Nanobody substitutions against a DUF35 domain-containing protein

Target, a DUF35 domain-containing protein from Pseudomonadota: MSNDQAPKDYRESLIHLEYQYTAGSATTTFLNQVKEGRLVGQACPKCQAVYVPPRGSCPRDGIATTIEVPLTDKGCIESFTVVHIPIPGNPIVPPYVCAMVRLDKANISFLHLIQGVEIDNIRIGMRIQAVWKPKEEWTHSLENIKWFAPIDEPDIDVSTLRFQAS

Starting binder, a nanobody: QVQLVESGGGLVQAGGSLRLSCAASGYTDGINIWGWFRQAPGKEREGVAAMIIDFGLTLYADSVKGRFTISRDKGKNTVYLQMDSLKPEDTATYYCAAIVRGRSGTLTLQWGQGTQVTVSS

The predicted pose of the binder on its target:
């Protein structure tokens, strides 16, 4: 897409459009892969931090995240909270758990739902895997993953994870 | 700590519009989900709209899709709810809420005090 069409606000518009386009392009690329059931992060070529979902740039180094990193849909619970109110547009009945999910090989975490385990049994470091909607329902959205659920693997010590988000 | 303050509620005739604002202060870099909930008298609180910040995703209750729009002004640390084509059924106290990751990594749910929206027929 060309960004070269504005009059007096030409340079501001082009800079703004290019910035939004770069961030939008990383998101679009990611969601295209999610549509196909794949999670693909982006790594910074300088610090090698792996970002998922990617935003097109590394916030630590201020440069583009140019290296695509295929990831599995397994990870761990880094932190969590119990929510007692319904999610807009989602039939899940409260109470439910929102967790910061750290996918294997990722250097940041993201928020998603936890199901398939009693709330009292949820633990920091618990091993989890994505539970996907049926393939025929997949769209360009992380809602293709219904929630993360525990798997039969030993808990990890989250304090040992390298390059923690701060 | 994050504090949320709603504004923009009021009385409006059916078919009208209102724009709610929710200004955040304190440690706002930790907000991961930011959204609007409402509670009508004698009813349970329900979700209206939410924005998942990291994914740039918006979610809406079926009852408001196509009429309400959530948006954010990053520079003002403010989230908005544009409510168009209002119906008497939209009458409720509207609450801003956020799921916030604190400096220690702990997740918390923060609420505003609420703002009243009344839609007359």
């Amino acid at each position: 897409m060309s960004n070269d069409q504005a009059p007096k606000d030409y340079r501001e518009s082009l800079i703004h459009l290019e910035y939004q386009y770069t961030a939008g392009s990383a998101t679009t690329t990611f969601l295209n892969q999610v549509k196909e059931g794949r999670l693909v992060g982006q790594a910074c070529p300088k610090c090698q931090a792996v970002y998922v979902p990617p935003r097109g740039s590394c916030p630590r180094d201020g440069i583009a995240t140019t290296i695509e990193v295929p990831l599995t849909d397994k990870g761990c619970i880094e932190s969590f909270t119990v929510v007692h109110i319904p999610i807009p547009g989602n039939p899940i009945v409260p109470p439910y758990v929102c967790a910061m999910v750290r996918l294997d090989k990722a250097n940041i975490s993201f928020l998603h739902l936890i199901q398939g385990v009693e709330i009292d049994n949820i633990r920091i470091g618990m091993r989890i895997q994505a539970v996907w909607k049926p393939k025929e329902e997949w769209t360009h959205s992380l809602e293709n993953i219904k929630w993360f659920a525990p798997i039969d693997e030993p808990d990890i010590d989250v304090s040992t994870l390298r390059f923690q988000a701060s | 700590q994050v504090q949320l303050v709603e504004s923009g509620g009021g009385l409006v005739q059916a078919g009208g519009s209102l724009r709610l604002s929710c200004a955040a202060s304190g440690y706002t870099d930790g907000i991961n989900i930011w959204g609007w909930f409402r509670q009508a008298p004698g009813k349970e609180r329900e979700g209206v709209a939410a924005m998942i910040i990291d994914f740039g995703l918006t979610l809406y209750a079926d009852s408001v899709k196509g009429r309400f729009t959530i948006s954010r002004d990053k520079g003002k640390n403010t989230v908005y709810l544009q409510m168009d084509s209002l119906k008497p059924e939209d009458t409720a106290t509207y609450y801003c809420a956020a799921i916030v990751r604190g400096r220690s990594g702990t997740l918390t749910l923060q609420w505003g005090q609420g703002t009243q929206v009344t839609v007359s027929s």

The site centres on target strands carrying Glu78 to Thr81, Cys98 to Met100, and Phe110 and Leu111. The binder's CDR1 and CDR3 loops lie against these strands, CDR2 reaches target Pro53, Arg55 and Leu142, and the framework meets the target loop from Ile85 to Gly89. Numbering is sequential along each chain and follows no antibody scheme. All structures and binding changes here are computational predictions, not observations.

Round 1 changes binder Ala50 to Leu in CDR2. Predicted binding after the substitution is weaker. Alanine only grazes target Pro88, and the leucine variant cannot be placed reliably on the target. There may be too little room beside this loop for a larger side chain.

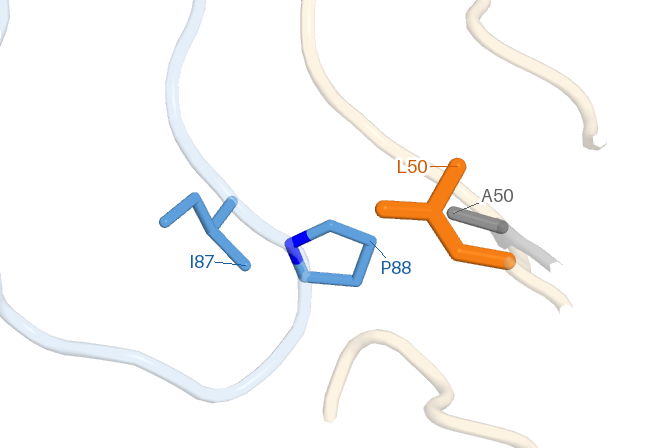
Ala50 to Leu near target Ile87 and Pro88, with the old side chain gray, the new one orange and target residues blue. Throughout, dashed lines are the polar contacts of just the one model drawn; the discussion ignores those that don't recur across predictions.

Computed in round 2 for binder Arg101 to Pro, in CDR3: weaker binding to the target. Arginine forms a salt bridge with target Glu78, hydrogen-bonds to Ser109 and rests against Met100. The variant's placement is uncertain, but proline cannot supply those polar interactions and may also distort the loop.

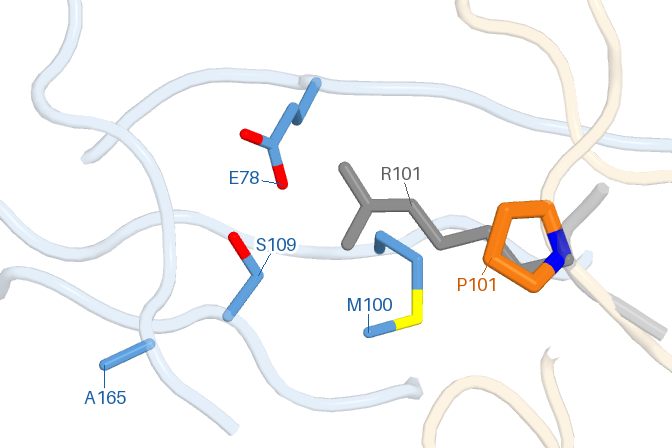
Arg101 to Pro, with target Glu78, Met100 and Ser109.

In round 3 the binder is changed by Leu107 to Val in CDR3. What follows for predicted binding is impairment. Leucine nestles among target Phe80, Thr81, Ala99, Met100 and Leu111. No dependable complex emerges with valine, which is probably too short to fill this largely nonpolar patch.

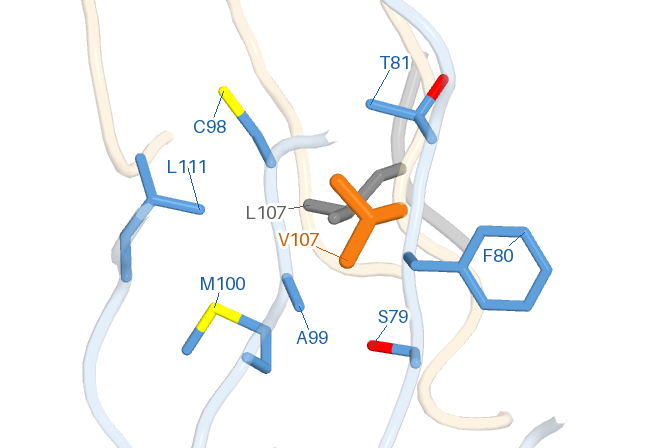
Leu107 to Val, with target Phe80, Thr81, Ala99, Met100 and Leu111.

With Leu107 to His in round 4, the binder's modelled hold on the target loosens. The new contacts are unresolved. Histidine offers bulk, but its flat, polar ring seems a poor substitute for leucine against the same patch.

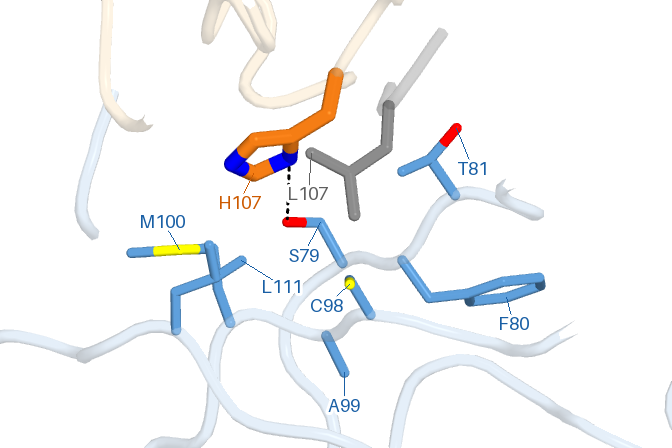
Leu107 to His, with target Phe80, Thr81, Ala99, Met100 and Leu111.

Round 5 takes binder Asn32 to Thr in CDR1, and binding is predicted to be weaker. Asparagine lies against target Met100. Threonine branches close to the backbone and may fit that surface less well, though there is no trustworthy structure to check this against.

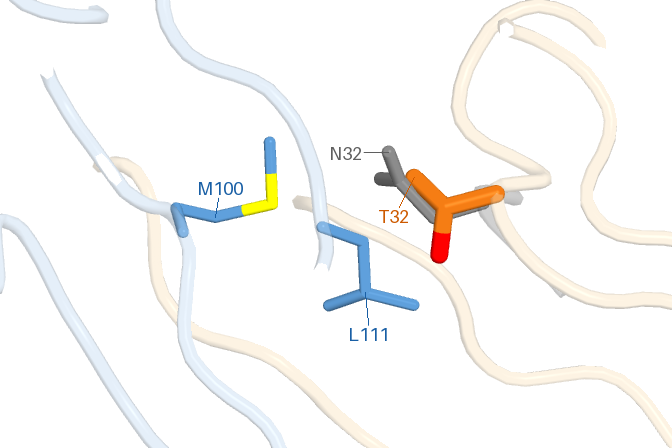
Asn32 to Thr, with target Met100 and Leu111.

Computed in round 6 for binder Phe55 to Ile, in CDR2: weaker binding. The ring touches target Pro53 and Leu142, while the isoleucine variant has no well-defined position. Both side chains are hydrophobic, so the ring's breadth or reach probably matters.

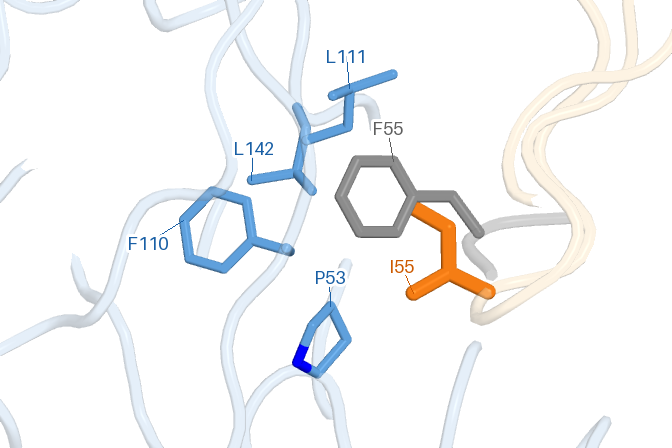
Phe55 to Ile, with target Pro53, Phe110, Leu111 and Leu142.

In round 7 the binder, still the starting sequence, is changed by Asn32 to His. What follows is a large predicted enhancement of binding. Histidine keeps the contact with target Met100 and adds Leu111, suggesting that a ring spans the two as neither asparagine nor threonine can. Elsewhere, binder Ala50 settles against target Pro88 and binder Leu57 meets target Glu143. Binder Asp54 trades its salt bridge with target Arg55 for a hydrogen bond to the backbone of target Leu111. These shifts may share in the gain. The design becomes the running best.

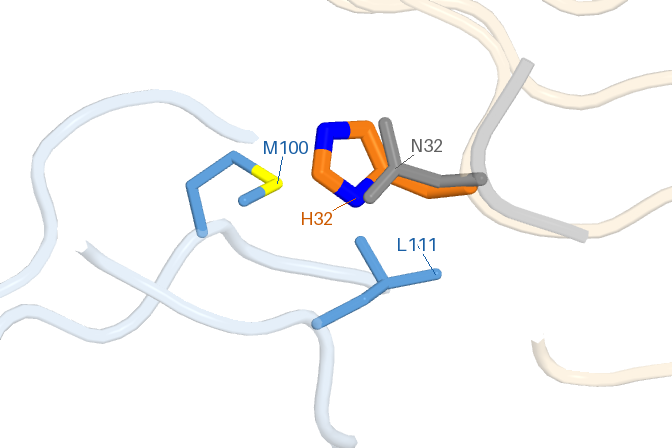
Asn32 to His, with target Met100 and Leu111.

With Gly30 to Ala in round 8, the binder's predicted hold is about unchanged. Neither residue makes a persistent target contact from this CDR1 position, so the added methyl group appears to have nothing to engage. Glycine stays.

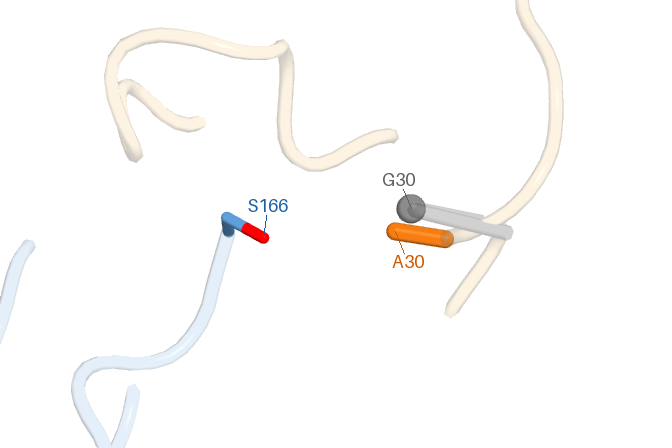
Gly30 to Ala, with target Ser166.

Round 9 changes binder Arg101 to Tyr. Predicted binding afterwards is stronger. The salt bridge with target Glu78 and the hydrogen bond to Ser109 give way to a hydrogen bond with Glu78 and close contact with Glu78 and Ser79. Contact with target Met100 remains, although binder Ile99 loses touch with target Cys98. Charge thus seems dispensable here. Tyrosine, like arginine and unlike proline, offers reach and a polar tip, and its ring may cover the strand better. Tyr101 joins His32 in the running best.

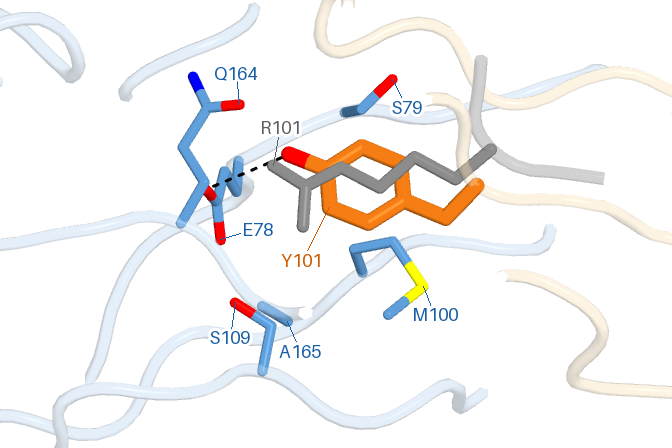
Arg101 to Tyr, with target Glu78, Ser79, Met100 and Ser109.

Computed in round 10 for binder Ile33 to Thr, in CDR1: much weaker binding. Isoleucine leans on target Leu111, and the variant yields no reliable arrangement. A smaller side chain bearing a hydroxyl probably makes a poor partner for that leucine.

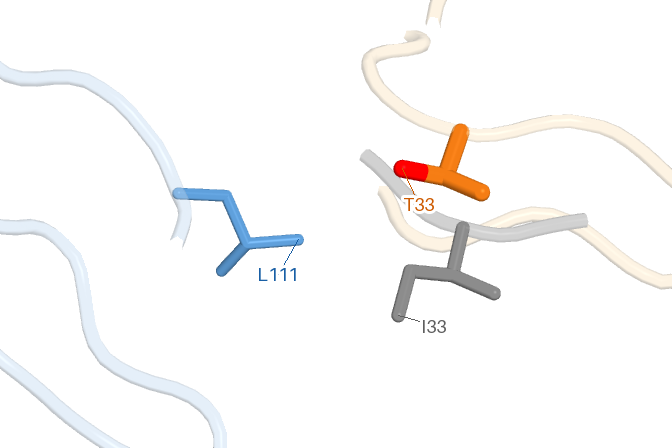
Ile33 to Thr, with target Leu111.

In round 11 the binder is changed by Gly105 to Ile in CDR3. The predicted result is severe impairment of binding. Both versions make a backbone hydrogen bond to target Ser79, so the contacts do not explain the loss. The loop may need a backbone shape that glycine adopts more easily.

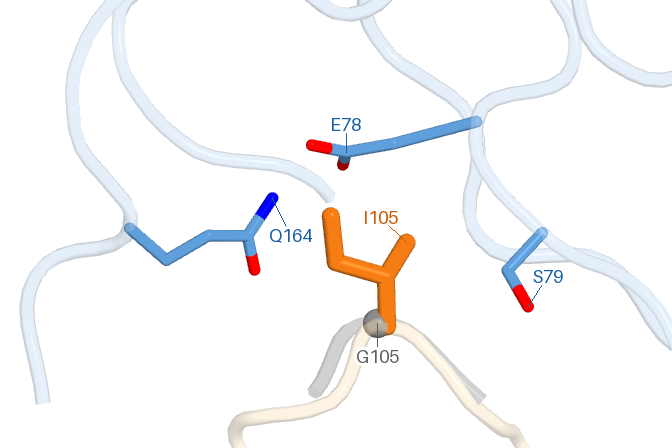
Gly105 to Ile, with target Glu78, Ser79 and Gln164.

With Ile33 to Pro in round 12, the binder's computed hold loosens greatly. The complex is too uncertain to show what becomes of the contact with target Leu111. Proline has less reach and no backbone NH, so it could both give up that contact and reshape CDR1.

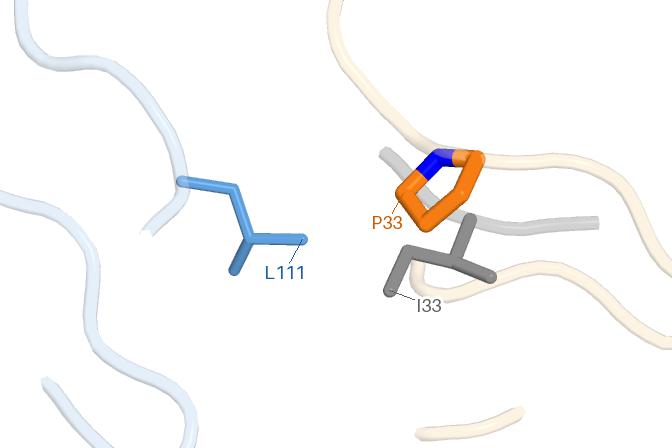
Ile33 to Pro, with target Leu111.

Round 13 takes binder Leu59 to Ile in CDR2, and predicted binding is about the same. Either isomer touches target Pro88, which may explain the tolerance, even though binder Ala50 loses its own contact with that proline. The running best keeps leucine.

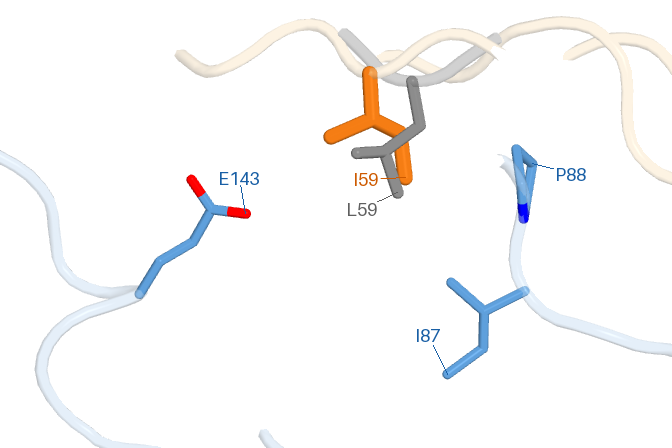
Leu59 to Ile, with target Ile87, Pro88 and Glu143.

Computed in round 14 for binder Leu59 to Tyr: much weaker binding. Tyrosine leaves target Pro88 to lie against Glu143 and hydrogen-bond with it. Binder Asp54 also loses its bond to the backbone of target Leu111. The new polar contact apparently cannot repay these losses.

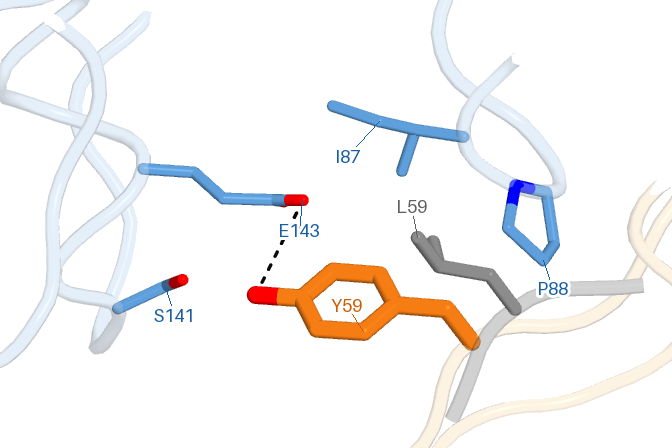
Leu59 to Tyr, with target Ile87, Pro88, Ser141 and Glu143.

In round 15 the binder is changed by Leu59 to Phe. What follows for modelled binding is a large impairment. This ring also leaves target Pro88 for Glu143. Binder Asp54 regains its salt bridge with target Arg55 but loses the Leu111 backbone bond, and binder Tyr101 no longer lies snugly against target Glu78. Since both aromatics fare badly while isoleucine is tolerated, ring bulk is a likelier cause than tyrosine's hydroxyl.

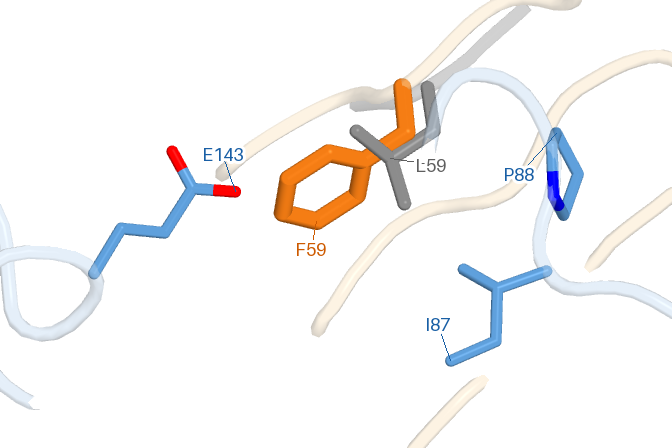
Leu59 to Phe, with target Ile87, Pro88 and Glu143.

With Ile33 to Leu in round 16, the binder's predicted hold tightens greatly. Leucine retains target Leu111 and also reaches Ile87. Binder Arg45 gains contact with target Ile85, while binder Leu107 gives up target Leu111. Set beside threonine and proline, this suggests that the position needs a sizeable aliphatic side chain, and that branching farther from the backbone lets it bridge strand and loop. The substitution is kept.

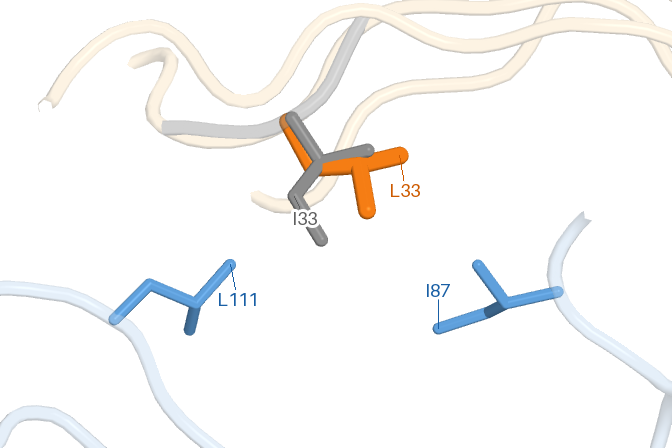
Ile33 to Leu, with target Ile87 and Leu111.

The best design overall combines Asn32 to His, Ile33 to Leu and Arg101 to Tyr, and is predicted to bind far better than the start, with a confidently modelled interface.

Final sequence: QVQLVESGGGLVQAGGSLRLSCAASGYTDGIHLWGWFRQAPGKEREGVAAMIIDFGLTLYADSVKGRFTISRDKGKNTVYLQMDSLKPEDTATYYCAAIVYGRSGTLTLQWGQGTQVTVSS

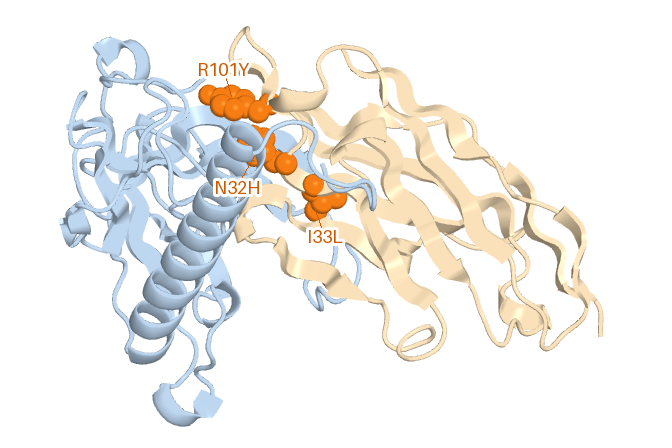
The whole final complex, with the target pale blue, the binder pale orange and the side chains that differ from the start as orange spheres.

The predictions favor a binder that covers the nonpolar strand surface around target Met100 and Leu111 with closely fitting side chains. Binder His32 spans those two residues, Leu33 links target Leu111 to Ile87, and Leu107 fills the patch by target Phe80 and Ala99. At the edge, a long side chain with a polar tip suits binder position 101, with tyrosine preferred to arginine against target Glu78.

In CDR2, they favor aromatic Phe55 against target Pro53, Phe110 and Leu142, and a small residue at 50 with leucine or isoleucine at 59 beside target Pro88. The hydrogen bond from binder Asp54 to the target Leu111 backbone accompanies the better designs, though no substitution tests it directly. Framework Phe37, Arg45 and Trp111 gather around target Ile85 and are likewise untested.

On the binder, the predictions argue against proline at 33 or 101, threonine at 32 or 33, valine or histidine at 107, isoleucine at 55, aromatic rings at 59, and bulky replacements for Ala50 or Gly105.